# Swaps in a minibinder against a Streptomyces STAS domain-containing protein

Target: MTVDPRRSSPTTAPVRIAEADGHHAVLTFSGDLDAPALRVLEEILLDHRLREPTAWTLDMTGLRHIDLACAYALLRAVTETPEREIAITVRGARPAVHRTLRHAGVDTVATFEH

Starting binder: MPSVEEMNASIDKLASMHRAYMKKVGYDEEIEKQFINLAALLKKRYKNGDESVIAFVASVIKWLAKQE

The predicted pose of the binder on its target:
């Protein structure tokens, strides 16, 4: 059931929260995460549903490209959680995506899977 | 509030620190190109009134400083 977008036009977002409960959240990435996507990514990473889970899975199987700004936004979301260690798993990152994430330090805070 | 000039200097500092981090992780030409684009993006957004750049730059600098 889709409620009215909050005044901004809903378009297919390159990131969405596919699942979230009190223990685990799954974020699904698709397409290209570049400069135009940065604000959308930052807003999703502040979503209330991500506050409770102690584990996030970042499903990047559909992600073709990520730039460094968006990769740092991911790092910030994980490292700036004030009192909780969040177990981060990155799934399906293509080599180029993995390389950018590594240079943004994401591989120091996440486990990478196929 | 930092002036545009002060923020540009902070962004130049961020770029310099990441360049040092890249030497530790491994030089990559495409990543270096992305840093040029990142610095330009942050400077443009701050000049246009996006104050969220302040926290972004401070956070990344703080993280990079821990890697030194």
């Amino acid at each position: 059931m889709t409620v009215d977008p909050r005044r901004s036009s809903p378009t297919t977002a390159p990131v969405r929260i596919a699942e979230a409960d009190g223990h685990h959240a799954v974020l699904t990435f698709s397409g290209d995460l570049d400069a135009p996507a940065l604000r959308v990514l930052e807003e999703i990473l502040l979503d209330h549903r991500l506050r409770e889970p102690t584990a996030w899975t970042l499903d990047m199987t559909g992600l073709r490209h990520i730039d460094l700004a968006c990769a740092y936004a991911l790092l910030r979301a994980v490292t700036e959680t004030p009192e909780r260690e969040i177990a981060i798993t990155v799934r399906g990152a293509r080599p180029a995506v993995h390389r950018t994430l590594r240079h943004a330090g994401v591989d120091t805070v996440a486990t990478f899977e196929h | 509030m930092p002036s545009v000039e002060e923020m540009n200097a902070s962004i130049d500092k961020l770029a310099s620190m990441h360049r040092a981090y890249m030497k530790k992780v491994g030089y990559d030409e495409e990543i270096e190109k992305q840093f040029i684009n990142l610095a330009a993006l942050l400077k443009k957004r701050y000049k246009n009134g996006d104050e969220s750049v302040i926290a972004f730059v401070a956070s990344v600098i703080k993280w990079l400083a821990k890697q030194e």

All structures and binding outcomes here came from computed models of the complex, not from measurements.

## Trial 1: serine 10 to alanine

This swap was predicted to be tolerated, and the starting design remained the reference, meaning the best design so far. Neither side chain at this spot in binder helix 1 made steady contact with the target.

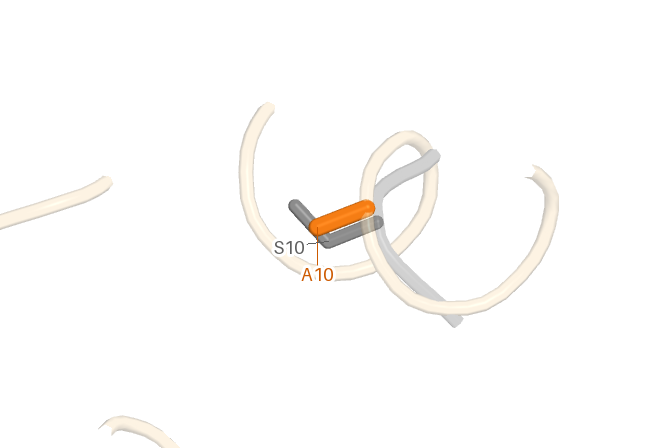
Serine 10 to alanine, with the old side chain gray and the new orange; target residues, blue in other close-ups, are too distant to appear. Dashes in these pictures mark polar contacts in a single prediction; the text counts only contacts that most of the models share.

## Trial 2: histidine 18 to valine, glutamine 34 to leucine

The pair ranked far worse. Binder His18 had hydrogen-bonded to target Tyr72 and the His103 backbone, and binder Gln34 to the target's Leu68 backbone. Neither new side chain can form such bonds, but the variant could not be placed reliably and neither swap was isolated.

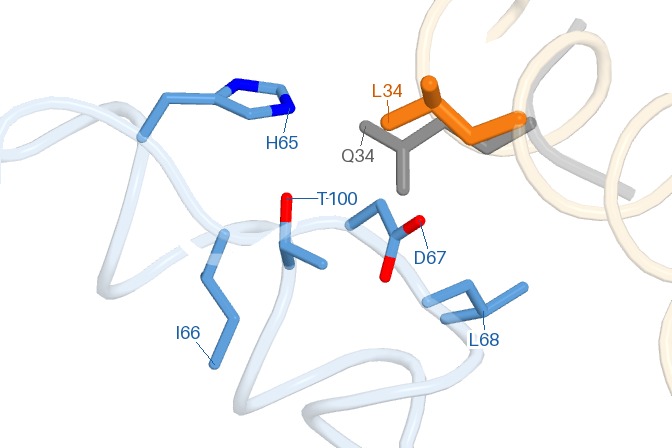
Glutamine 34 to leucine, overlaid on the earlier pose near target Asp67, Leu68 and Thr100.

## Trial 3: arginine 45 to leucine

Predicted to boost binding, this swap gave a new reference. Arg45, in binder helix 2, had hydrogen-bonded to the target's Ala35 backbone but sat near target Arg39. Leucine made no lasting contact, so relief of charge repulsion probably outweighed the lost bond.

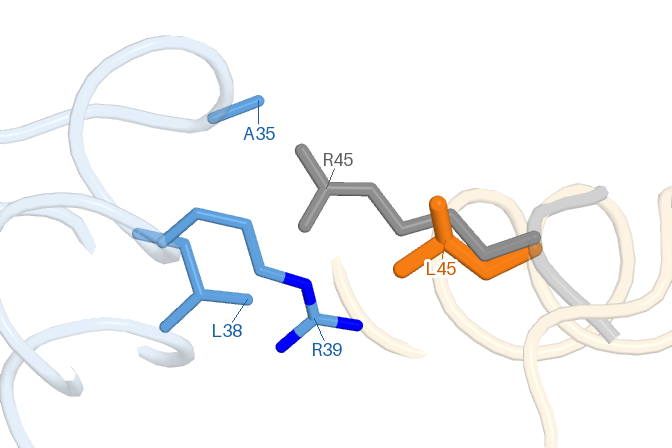
Arginine 45 to leucine beside target Ala35, Leu38 and Arg39.

## Trial 4: alanine 55 to isoleucine

The variant was expected to be a much weaker binder. Both residues only grazed target Arg76, yet binder Ser59 lost its hydrogen bond to that arginine and binder Leu41 left target Ala35. The added bulk may have shifted binder helix 3.

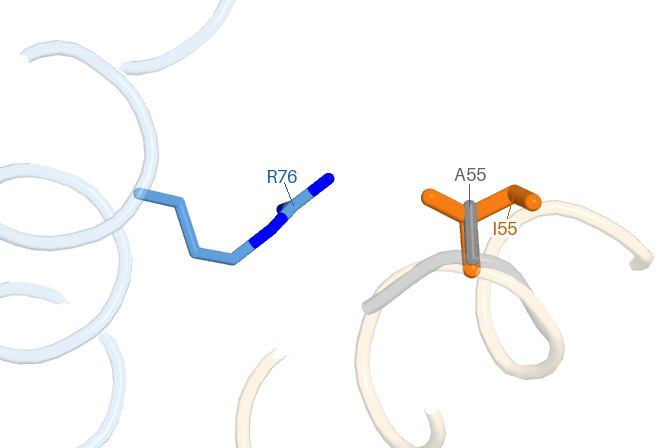
Alanine 55 to isoleucine beside target Arg76.

## Trial 5: serine 59 to methionine

This swap was predicted to be very damaging. Ser59, in binder helix 3, had hydrogen-bonded to target Arg76 and Glu80. Methionine lay against both, plus Tyr72 and Leu75, while binder Asp28, Leu41 and Phe56 lost packing. Extra nonpolar surface apparently could not replace a small, well-placed hydroxyl.

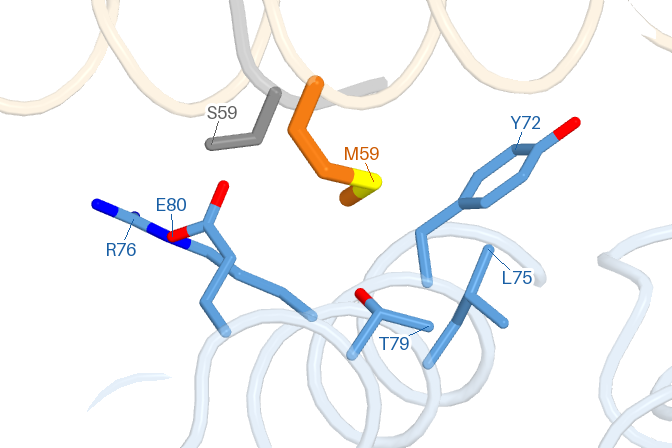
Serine 59 to methionine among target Tyr72, Leu75, Arg76 and Glu80.

## Trial 6: phenylalanine 35 to aspartate, phenylalanine 56 to glutamine

Together these were predicted to diminish binding sharply. Binder Phe35 had rested on target Leu68, and binder Phe56 on target Ala69, Tyr72 and Arg76. Losing both rings plausibly cost hydrophobic packing, though no trustworthy pose emerged to show it.

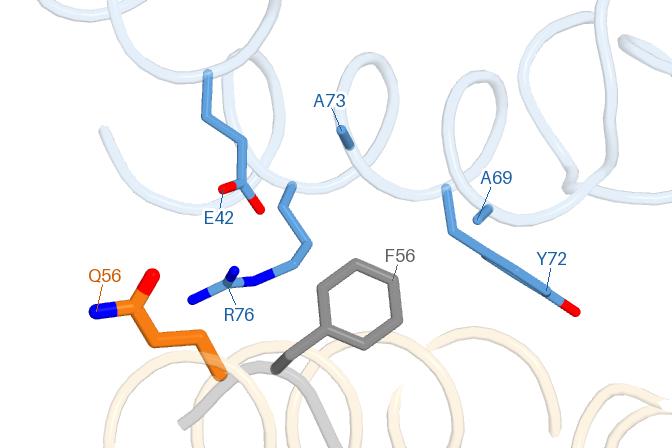
Phenylalanine 56 to glutamine, overlaid on the earlier pose near target Ala69, Tyr72 and Arg76.

## Trial 7: phenylalanine 56 to glutamine, leucine 64 to methionine

This combination also ranked far worse. Binder Gln56 only brushed target Arg76, while binder Met64 settled against target Tyr72, which leucine had scarcely reached. Binder Ser59 also lost its bond to Arg76. The missing ring, shared with the previous trial, was a likely cause, but neither trial isolated it.

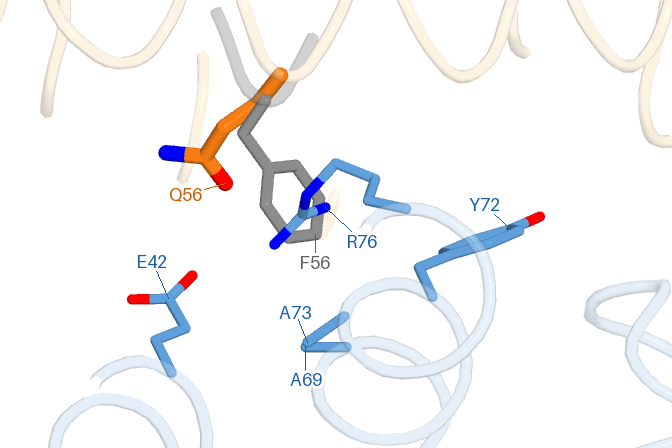
Phenylalanine 56 to glutamine facing target Ala69, Tyr72 and Arg76.

## Trial 8: valine 25 to isoleucine, glutamine 34 to aspartate

The variant was predicted to bind more tightly, and both swaps joined the reference. In binder helix 1, Ile25 kept valine's contact with target His103 and added packing and a backbone hydrogen bond to Arg102. Binder Asp34 kept the bond to the target's Leu68 backbone, but lost one to Thr100 and sat near the like-charged Asp67. Their separate contributions remained unknown.

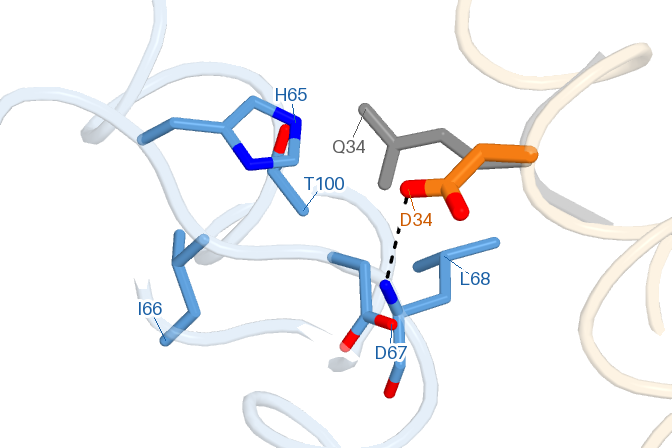
Glutamine 34 to aspartate near target Asp67, Leu68 and Thr100.

## Trial 9: leucine 41 to phenylalanine

The ranking hardly moved, and the swap was not kept. From binder helix 2, the ring retained leucine's contact with target Ala35 and reached target Leu38. Binder His18 and Trp63 lost packing against target Tyr72, perhaps cancelling the gain.

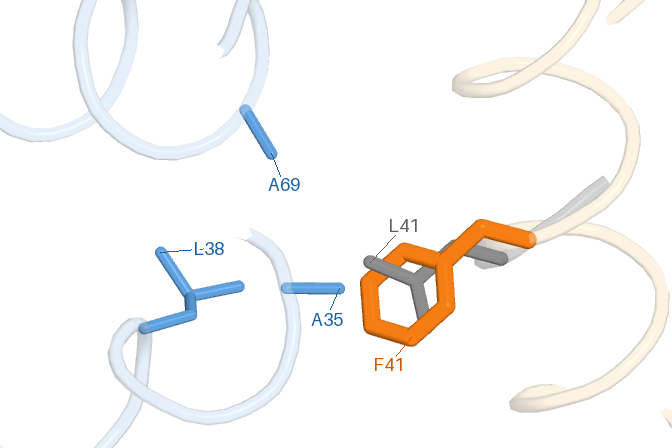
Leucine 41 to phenylalanine beside target Ala35, Leu38 and Ala69.

## Trial 10: phenylalanine 35 to isoleucine

This swap was predicted to be advantageous and was carried forward. By now binder Phe35 only skimmed target Leu68, as did isoleucine, and some packing elsewhere disappeared. The contacts did not explain the improvement.

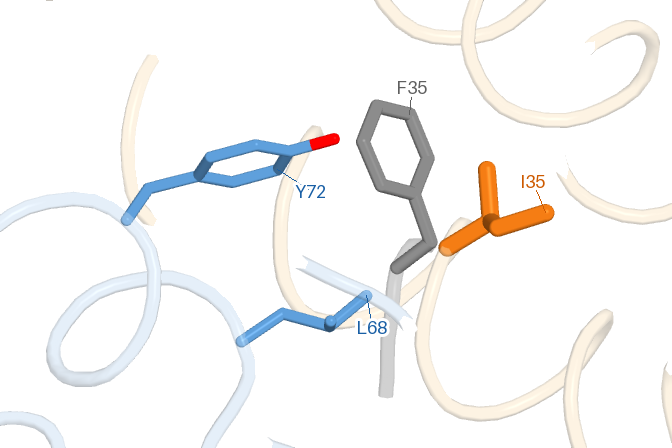
Phenylalanine 35 to isoleucine near target Leu68 and Tyr72.

## Trial 11: aspartate 28 to methionine

Predicted binding diminished steeply. Asp28, in a binder loop, had formed a salt bridge with target Arg99, which neutral methionine cannot do. That loss was the likely cause, although the variant's placement was uncertain.

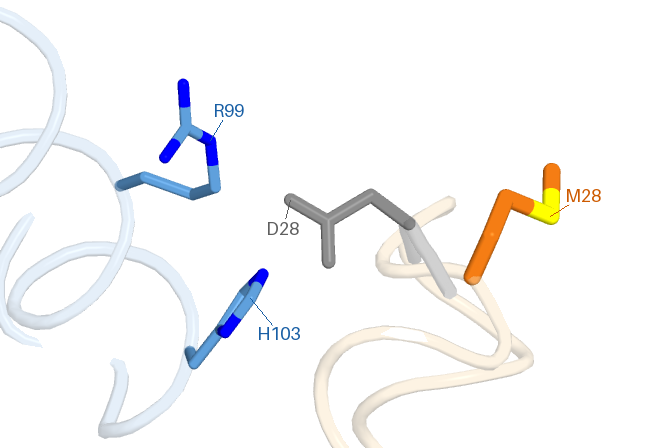
Aspartate 28 to methionine, overlaid on the earlier pose near target Arg99 and His103.

## Trial 12: leucine 38 to valine, leucine 64 to isoleucine

The pair was predicted to bind far more weakly. Binder Val38 still met target Leu68, Ala69 and Tyr72, but binder position 64 lost its faint touch on Tyr72, and binder Phe56 came off Ala69. Both replacements are beta-branched and suit helices less well than leucine, so either might have disturbed the fit.

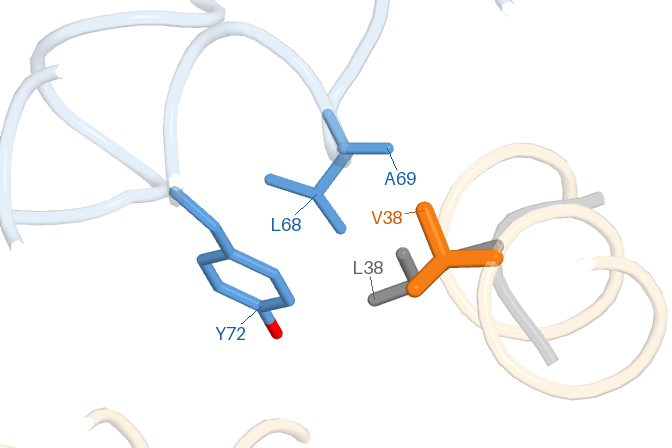
Leucine 38 to valine against target Leu68, Ala69 and Tyr72.

## Trial 13: histidine 18 to arginine

Arginine ranked far worse. Binder His18 had nestled against target Leu68 and Tyr72 and hydrogen-bonded to the tyrosine, whereas arginine found no steady partner. Binder Met22 and Leu38 also lost packing. The site seemed to suit a compact polar ring.

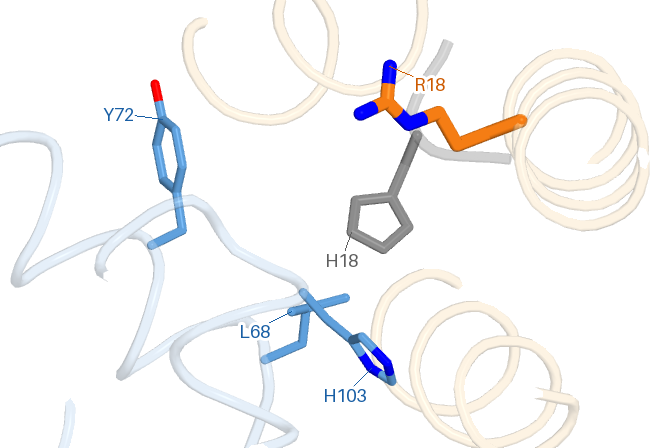
Histidine 18 to arginine among target Leu68, Tyr72 and His103.

## Trial 14: phenylalanine 56 to histidine

This design was expected to be a weaker binder. Binder Phe56 had spanned target Ala69, Tyr72, Ala73 and Arg76, but histidine kept only Ala69, and binder Ser59 lost its bond to Arg76. Like glutamine, it was probably too small and polar to cover this patch.

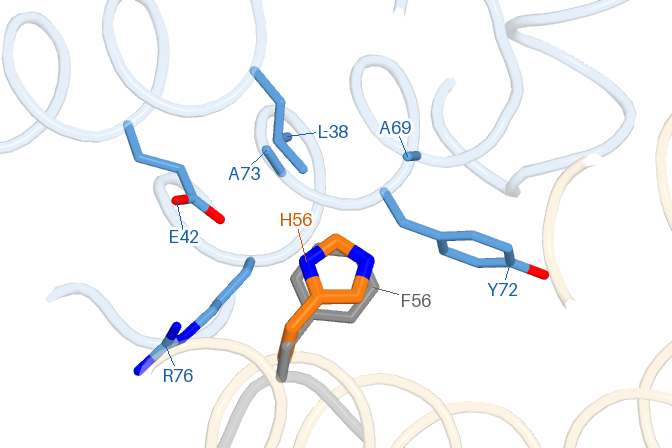
Phenylalanine 56 to histidine facing target Ala69, Tyr72, Ala73 and Arg76.

## Trial 15: isoleucine 35 to aspartate

Aspartate was predicted to be tolerated, though the reference kept isoleucine. The slight contact with target Leu68 vanished, while binder Tyr21 gained one with target Gly105. Position 35 apparently did not need a hydrophobic residue, which pointed toward position 56 as the trouble in trial 6.

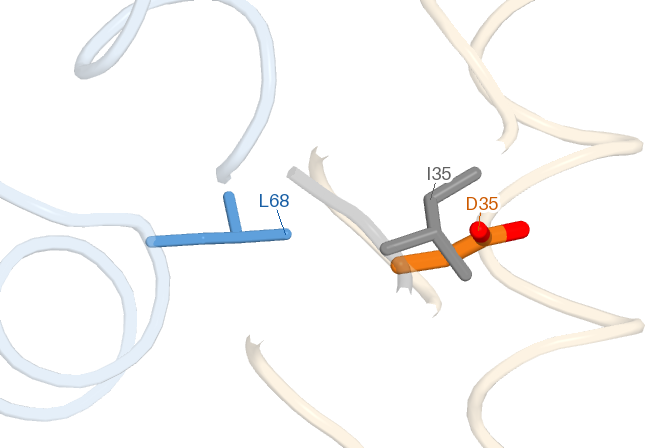
Isoleucine 35 to aspartate near target Leu68.

## Trial 16: aspartate 50 to leucine, leucine 64 to valine

These swaps were predicted to be highly damaging. The binder's loop residue 50 lost its salt bridge with target Arg39, while binder Val64, like leucine, only grazed target Tyr72. The lost charge pair was a plausible cause, but an effect of valine could not be excluded.

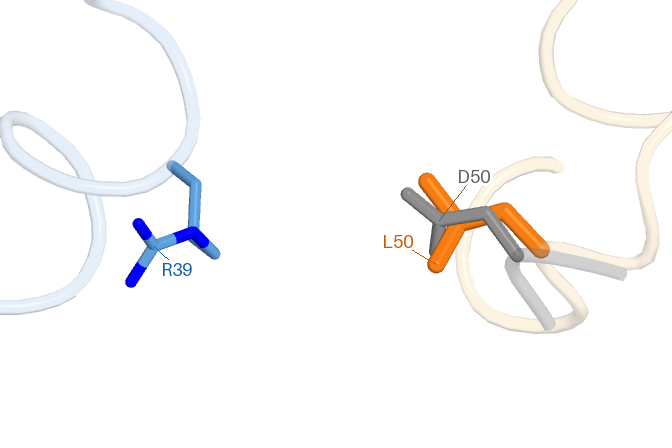
Aspartate 50 to leucine beside target Arg39.

## The final design

The best design came from trial 10 and ranked far better than the start, with a confidently predicted interface. It carried valine 25 to isoleucine, glutamine 34 to aspartate, phenylalanine 35 to isoleucine and arginine 45 to leucine.

Final binder: MPSVEEMNASIDKLASMHRAYMKKIGYDEEIEKDIINLAALLKKLYKNGDESVIAFVASVIKWLAKQE

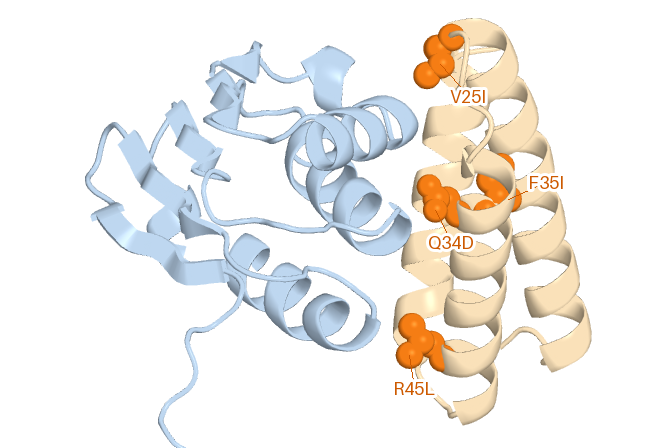
The final complex, with the target pale blue, the binder pale orange and side chains changed from the start as orange spheres.

## What this target wants from a binder

The predictions favored close packing around target Leu68, Ala69 and Tyr72. The binder supplied a hydrogen-bonding histidine at 18, leucine at 38 and a large nonpolar ring at 56. Binder Met22, Ile25 and Ile31 covered target His103, while binder Val60 and Trp63, never varied, met target Tyr72 and Leu75 respectively.

Around that core, the models preferred complementary polar groups: acidic binder residues at 28 and 50 for target Arg99 and Arg39, and a small hydroxyl at 59 for target Arg76 and Glu80. Binder positions 10, 35 and 41 had some freedom.

The predictions argued against positive charge at binder positions 18 and 45, bulk at 55 and 59, and polar residues at 56. Every variant that replaced binder Leu64 ranked far worse, but each carried another swap, so keeping that leucine is only a precaution.